Side-chain substitutions in a minibinder against a halobacterial response regulator

The surface that the binder covered on its target, a response regulator from Halobacteria, consisted of one face of a helix, a neighboring loop and the start of another helix. It had a nonpolar center bordered by charged side chains. All structures and binding effects described here were predicted from computer models of the interface, and none was measured.

Target sequence: MTAPETDETILVADDDEEIREVIRFKLQSEASVVTAADGHECWEYLQSHREDPPSVLVLDVMMPRMNGRQVLERVRDDEAFDAMAVVVLTSIGRSDQVVEALETGATDYMNKPFSPDELLARIRRARG

Starting binder sequence, 64 residues: MTEDEKGELVERHDGRDARLFKRLYRKYVDAERNGAPESTRRFARTTFNELFADFDRMLRRRAQ

Folding the sequences together gives this model.
């Protein structure tokens, strides 16, 4: 398997270490994968990379404290991230969160628990 | 490859990826052994097996 086609970065924000590791492993052949354990880490990474933002943010909206909804709102209020696709992770049975995320500007969503193969497919679609 | 053979392959390796697969394999085996609900068993099996194919390919590339 060849190295990623470009120097694309995918940022993965989820407070569950196993989820971060599953996604990192699945995506590492597609891009440079950066992980964030909470919304604060996620937002700080984005702020420090405004001139070269990730192409995709995988965002768990259920993270405690500075949750993913707050991150999504901030991202969509900042034109530096207009081209960044946002794929939201949510829990099964939370259609209210899915609707809200899409209305706020999420590119796509996926329920947890998820198929790693399906997640990759959605990320590829979200990048365009 | 049998499930036991997959477990043995994972156990022979170390590093960040191997640690992930050891945890995933244990969850899969434990869910099957403990008679967990079918949804839990299916999730553990799917996650392990989908990622294991990638892991196996990665290991084969390193061996070349």
């Amino acid at each position: 398997m060849t190295a990623p086609e470009t120097d694309e970065t995918i940022l993965v924000a989820d407070d569950d270490e196993e989820i971060r590791e599953v996604i990192r492993f699945k995506l590492q052949s597609e891009a440079s994968v950066v992980t964030a354990a909470d919304g604060h880490e996620c937002w700080e990474y984005l702020q420090s990379h405004r001139e070269d933002p990730p192409s995709v943010l995988v965002l768990d909206v259920m993270m405690p404290r500075m949750n993913g909804r707050q991150v999504l709102e901030r991202v969509r209020d900042d034109e530096a991230f207009d081209a960044m696709a946002v794929v939201v992770l949510t829990s099964i049975g939370r259609s209210d969160q899915v609707v809200e995320a899409l209305e706020t500007g999420a590119t796509d969503y996926m329920n947890k628990p998820f198929s790693p193969d399906e997640l990759l497919a959605r990320i590829r679609r979200a990048r365009g | 490859m049998t499930e036991d053979e997959k477990g043995e392959l994972v156990e022979r390796h170390d590093g960040r990826d191997a640690r992930l697969f050891k945890r995933l394999y244990r969850k899969y085996v434990d869910a099957e052994r403990n008679g967990a609900p079918e949804s839990t068993r299916r999730f553990a099996r799917t996650t392990f097996n989908e990622l294991f194919a990638d892991f196996d390919r990665m290991l084969r590339r390193r061996a070349q």

The binder presented its second and third helices to this surface. Binder L20, L24 and L51 lay over target V22, while L20, F21, L51, F55 and M58 gathered around target F25. Along the border, binder R16, D17, K27 and D54 formed salt bridges with target E21, R24, E18 and K26, respectively. Each step altered the reference, meaning the best design up to that point, and was compared with it. All substitutions were in the binder.

1. In the models, D4E appeared to be neutral for binding. Position 4 lay in the first helix, and neither aspartate nor the longer glutamate made lasting contact with the target. The starting design remained the reference.

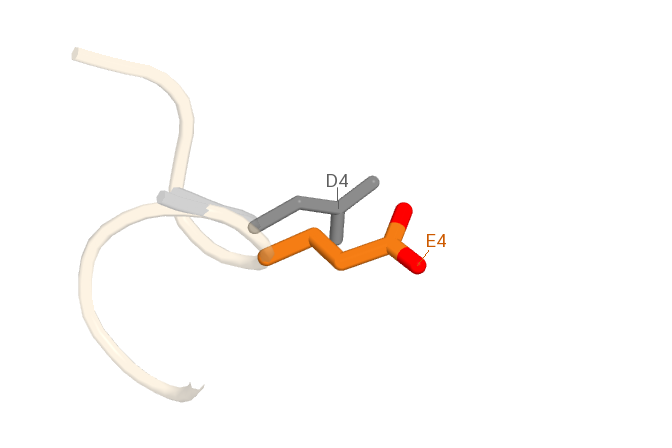
D4E, with no target residue near enough to draw; close-ups show old side chains in gray, new ones in orange and target residues in blue. These views use one predicted model apiece and draw its polar contacts as dashes; the discussion ignores those that don't recur across predictions.

2. Introducing D17E lowered the predicted affinity. In the second helix, D17 had paired with target R24 and rested against target F25. Glutamate kept the F25 contact but lost the salt bridge, and the contacts of binder R16 with target E21 and binder M58 with target F25 also disappeared. The charge was unchanged, so the extra methylene probably put the carboxylate in a less useful place. D17 was retained.

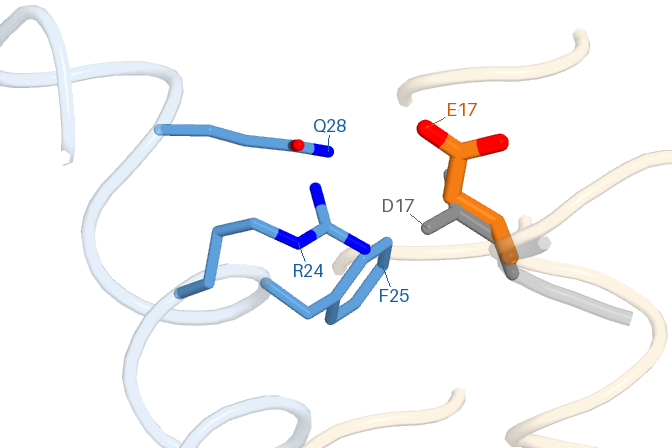
D17E beside target R24, F25 and Q28.

3. As a result of L24Y, F43L and E50K together, predicted affinity decreased sharply. The variant could not be placed reliably on the target. In the reference, L24 had covered target E18 and V22, F43 had met target P113 and F114, and E50 had hydrogen-bonded to target S115 and the backbone of D117. Lysine cannot accept such bonds, but with the substitutions combined, none could be singled out. All were discarded.

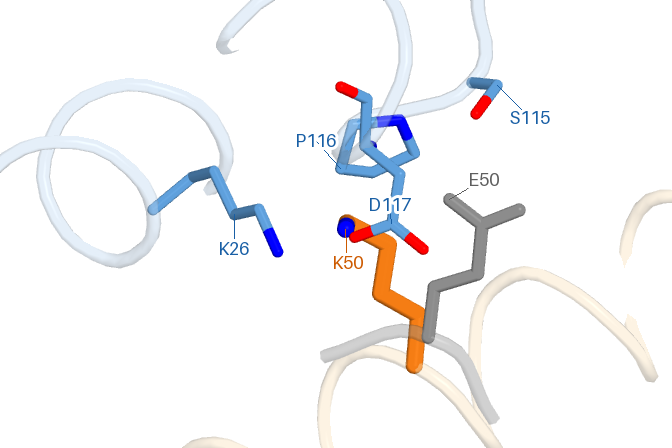
E50K, superimposed on the reference, with target K26, S115, P116 and D117.

4. D17M was predicted to be strongly unfavorable for binding. No dependable binding arrangement emerged, and the variant was dropped. Methionine could in principle lie against target F25, but it has no charge to offer target R24. Together with step 2, this suggested that the position suited a side chain that was both short and acidic.

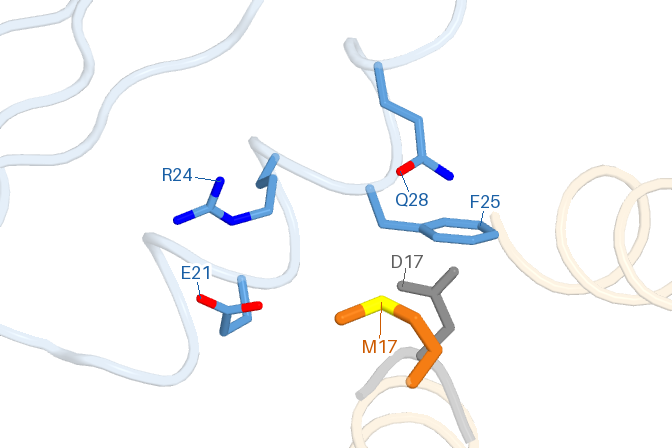
D17M among target E21, R24, F25 and Q28.

5. The M58F variant, set against the reference, was a weaker predicted binder. M58, late in the third helix, had leaned on target F25. Phenylalanine gave up that contact and only grazed target T2 and Q28. A rigid ring apparently could not settle where the flexible methionine had, and M58 was kept.

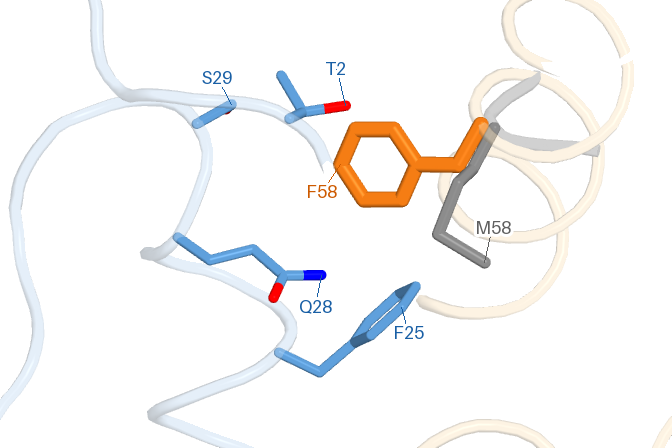
M58F near target T2, F25, Q28 and S29.

6. For the M58Y variant, predicted affinity fell relative to the reference. Tyrosine also lost the contact with target F25, and its hydroxyl found no regular partner on the target. Both aromatic replacements thus pointed to shape, beyond nonpolar character alone, as the likely requirement. The reference was unchanged.

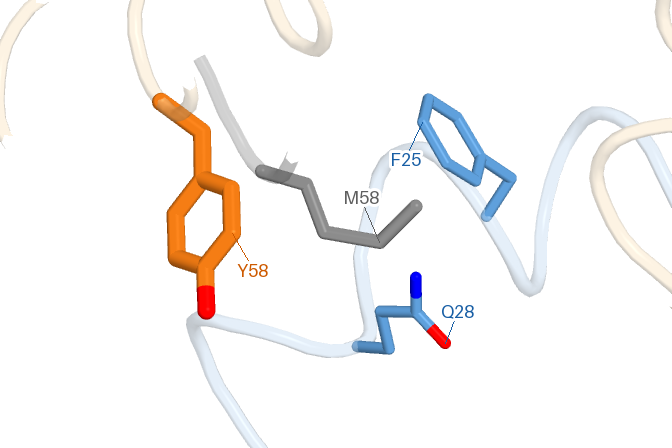
M58Y beside target F25 and Q28.

7. According to the calculations, S39E appeared to boost binding. Neither serine nor glutamate at this third-helix position engaged the target consistently, so the contacts did not explain the gain. Glutamate generally favors helices more than serine does, which may have helped indirectly. This variant became the reference.

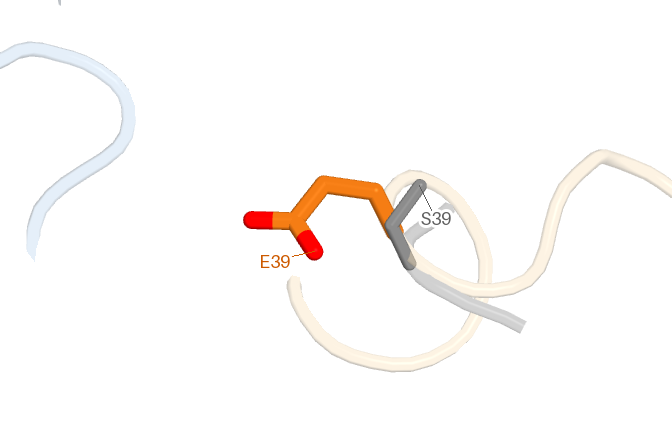
S39E, with no target residue close enough to be drawn.

8. Introducing F43N raised the predicted affinity. In the current reference, F43 of the third helix rested on target P113 in the loop. Asparagine preserved that contact, while binder L51 lost its contact with target K26. No new interaction accounted for the improvement, although a small polar group may have been easier to accommodate at this edge. F43N was carried forward with S39E.

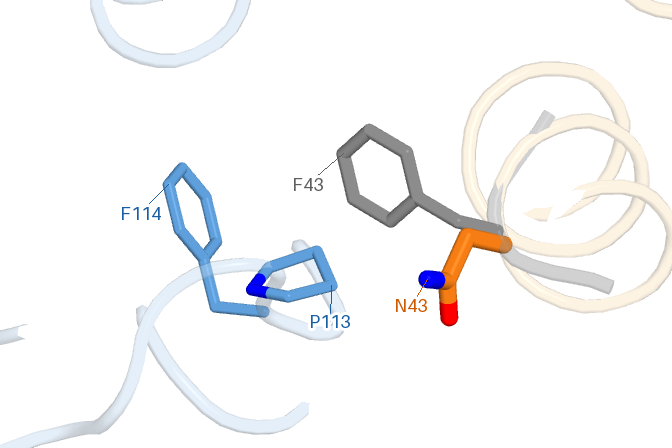
F43N next to target P113 and F114.

9. With H13Q, F21L and D30E combined, predicted affinity increased. Position 13, in a loop, and position 30, in the second helix, stayed clear of the target before and after. F21 had lain against target F25, which the smaller leucine only brushed. Elsewhere, binder D17 gained a hydrogen bond to target Q28, binder D54 came near the like-charged target D117, and binder E50 lost contact with target P116. The new hydrogen bond may have contributed, but no single substitution could be credited. All three entered the reference.

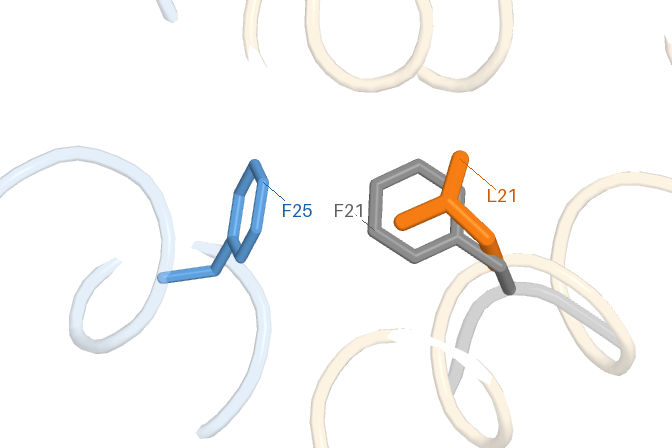
F21L beside target F25.

10. L51K was highly unfavorable for predicted binding. L51 had projected from the third helix into the nonpolar patch formed by target V22, F25 and P116. With lysine there, the models gave no trustworthy complex. Burying a charge in that patch, close to the positive target K26, would be expected to be costly. Leucine was retained.

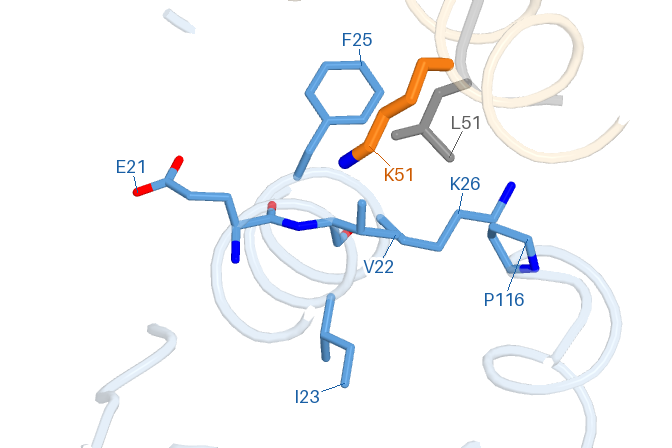
L51K, superimposed on the reference, with target V22, F25, K26 and P116 among the surrounding residues.

11. The variant carrying R16E, L51F and F55Y was a far weaker predicted binder than the reference. Its position on the target was left uncertain. R16E put a negative charge where arginine had paired with target E21, L51F enlarged a central side chain, and F55Y added a hydroxyl to a ring that had touched target F25. Any of these could have been responsible, and none was adopted.

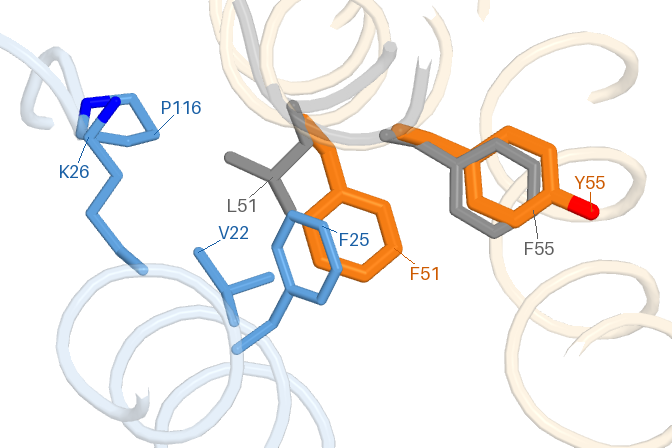
L51F and F55Y, superimposed on the reference, with target V22, F25, K26 and P116.

12. For the E50I variant, predicted affinity fell steeply. The models no longer settled on a credible complex. In the third helix, E50 had hydrogen-bonded to target S115 and the backbone of D117, and isoleucine can do neither. Those bonds apparently outweighed any repulsion between glutamate and the nearby D117 side chain, so E50 stayed.

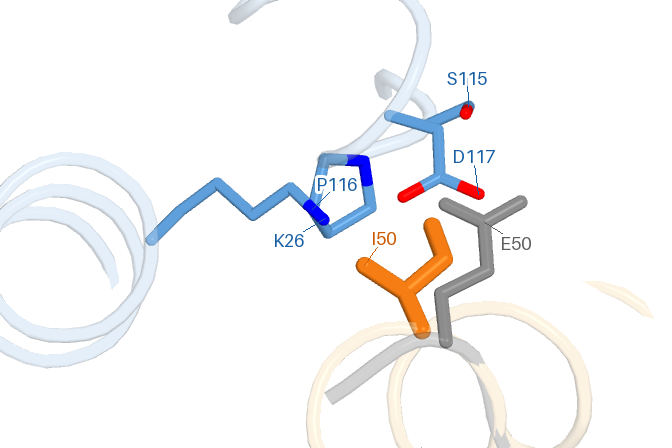
E50I, superimposed on the reference, with target K26, S115, P116 and D117.

13. In the models, N43Y, F55Y and R62I together appeared to compromise binding severely. The tyrosines maintained the earlier contacts, position 43 with target P113 and position 55 with target F25, while I62 lost the faint contact of arginine with target M1. The salt bridge to target E21 passed from binder R16 to binder R23. These modest changes did not explain so large a loss or identify its source. The set was rejected.

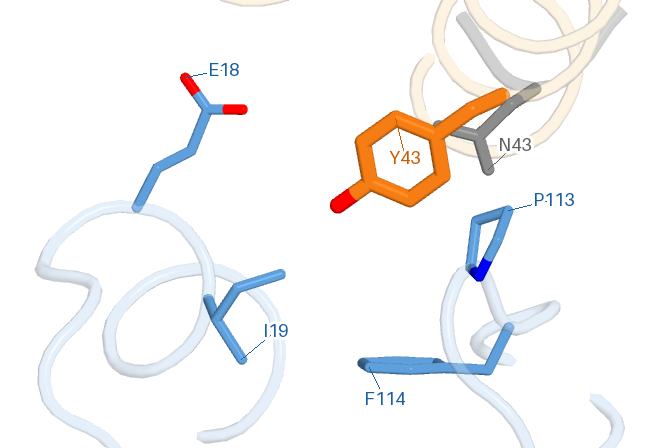
N43Y near target E18, I19, P113 and F114.

14. Introducing L51Q greatly lowered the predicted affinity. As with lysine, no convincing placement replaced the one in which leucine met target V22, F25 and P116. Glutamine is uncharged, so charge alone could not account for both results. The patch more likely required a nonpolar side chain, and L51 was again kept.

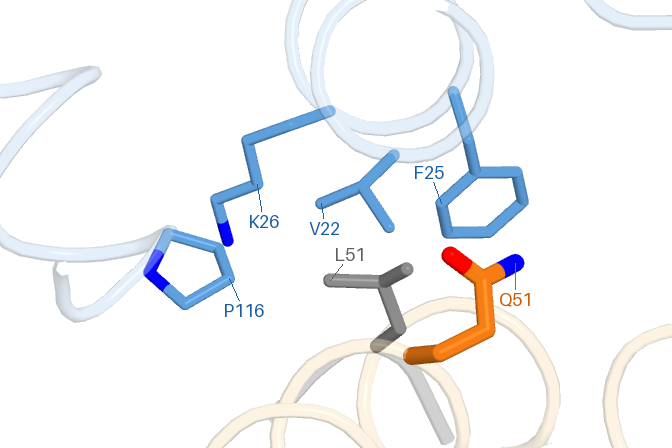
L51Q, superimposed on the reference, with target V22, F25, K26 and P116.

15. As a result of Y28W, E50Q and R62A, predicted affinity decreased markedly. The binder's orientation could not be established. Y28, in the second helix, had made no persistent target contact, and R62 had only skimmed target M1. E50Q replaced the carboxylate that bonded to target S115 and D117 with an amide, generally a weaker acceptor. That made it a plausible cause, although the bulkier tryptophan could not be excluded. The reference stood.

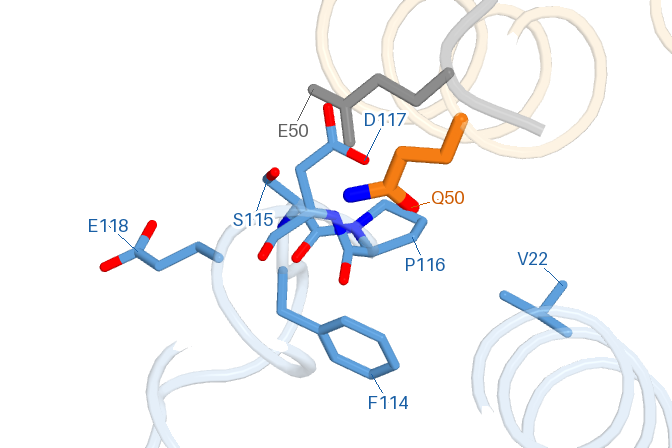
E50Q, superimposed on the reference, with target F114, S115, P116 and D117 among its neighbors.

16. K27L was predicted to be neutral for binding. K27, in the second helix, had lain along target E18 and formed a salt bridge with it. Leucine did not engage the target, and binder L24 also lost its contact with E18. This peripheral pairing therefore seemed to contribute little, perhaps because water competes well for exposed charges. With no gain, K27 remained.

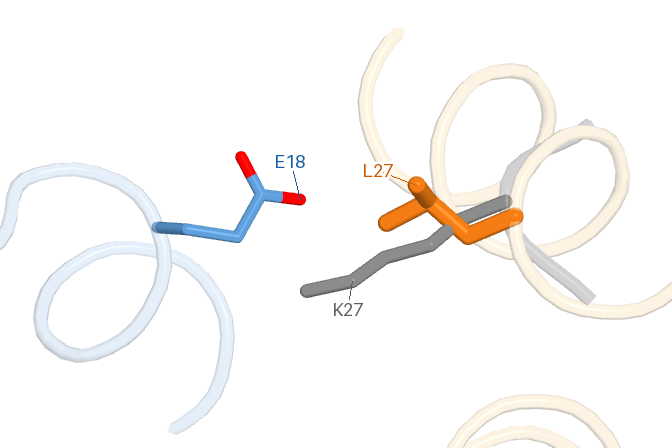
K27L beside target E18.

17. The R62A variant was an approximately equivalent predicted binder to the reference. Alanine removed only the glancing contact between the end of the third helix and target M1. This made the loss of R62 an unlikely explanation for steps 13 and 15. The substitution was not carried forward.

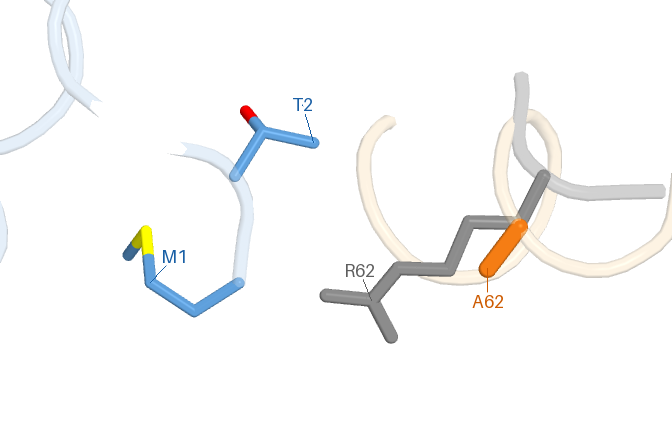
R62A near target M1 and T2.

18. For the R23I variant, predicted affinity dropped far below that of the reference. R23, in the second helix, had touched target E21 only lightly. With isoleucine, the binder shifted on the target, position 23 grazed target E18 instead, and binder T47 lost contact with target V22. Arginine may have helped orient the binder through its charge near these glutamates, although its sparse contacts gave little sign of such a role. R23 was retained.

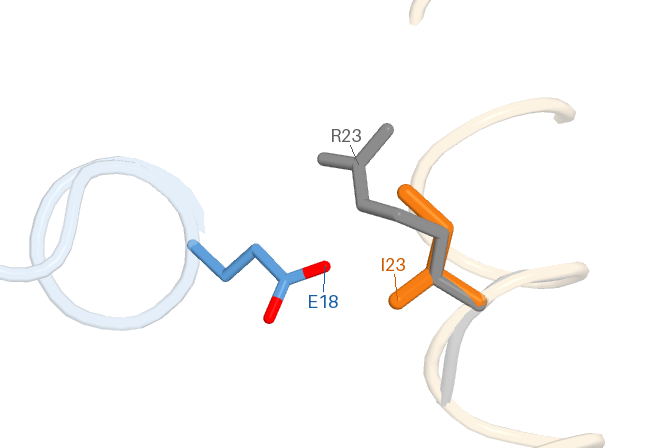
R23I beside target E18, with the earlier binder superimposed on the new pose.

The best design was the reference established in step 9, carrying H13Q, F21L, D30E, S39E and F43N. It was predicted to bind far better than the starting design, and its interface was modelled with confidence.

Final binder sequence: MTEDEKGELVERQDGRDARLLKRLYRKYVEAERNGAPEETRRNARTTFNELFADFDRMLRRRAQ

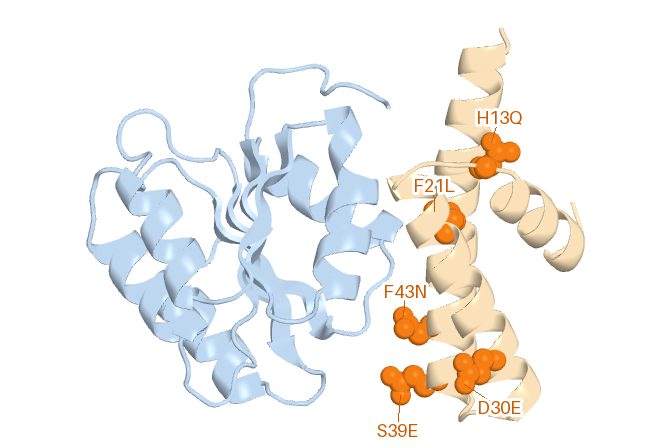
The final complex, with the target in pale blue, the binder in pale orange and the side chains that differ from the start as orange spheres.

The predictions favored a nonpolar center over target V22, F25 and P116, with leucine at binder position 51 and flexible methionine at 58. Binder L20, L24 and F55 completed this center, although their individual contributions were not isolated. At the border, the models favored glutamate at binder position 50 for hydrogen bonds to target S115 and the D117 backbone, and arginine at 23 near target E21. They also favored a short aspartate at 17, which paired with target R24 initially and with target Q28 in the final design. Binder R16 and D54 kept their salt bridges to target E21 and K26, whereas the one from binder K27 appeared dispensable.

The predictions argued against lysine or glutamine at binder position 51, aromatic rings at 58, longer side chains at 17, and isoleucine at 23 or 50. The predicted gains came from outside the center or from its margins, including small, polar asparagine at 43 and glutamate at 39, while the central contacts were largely preserved.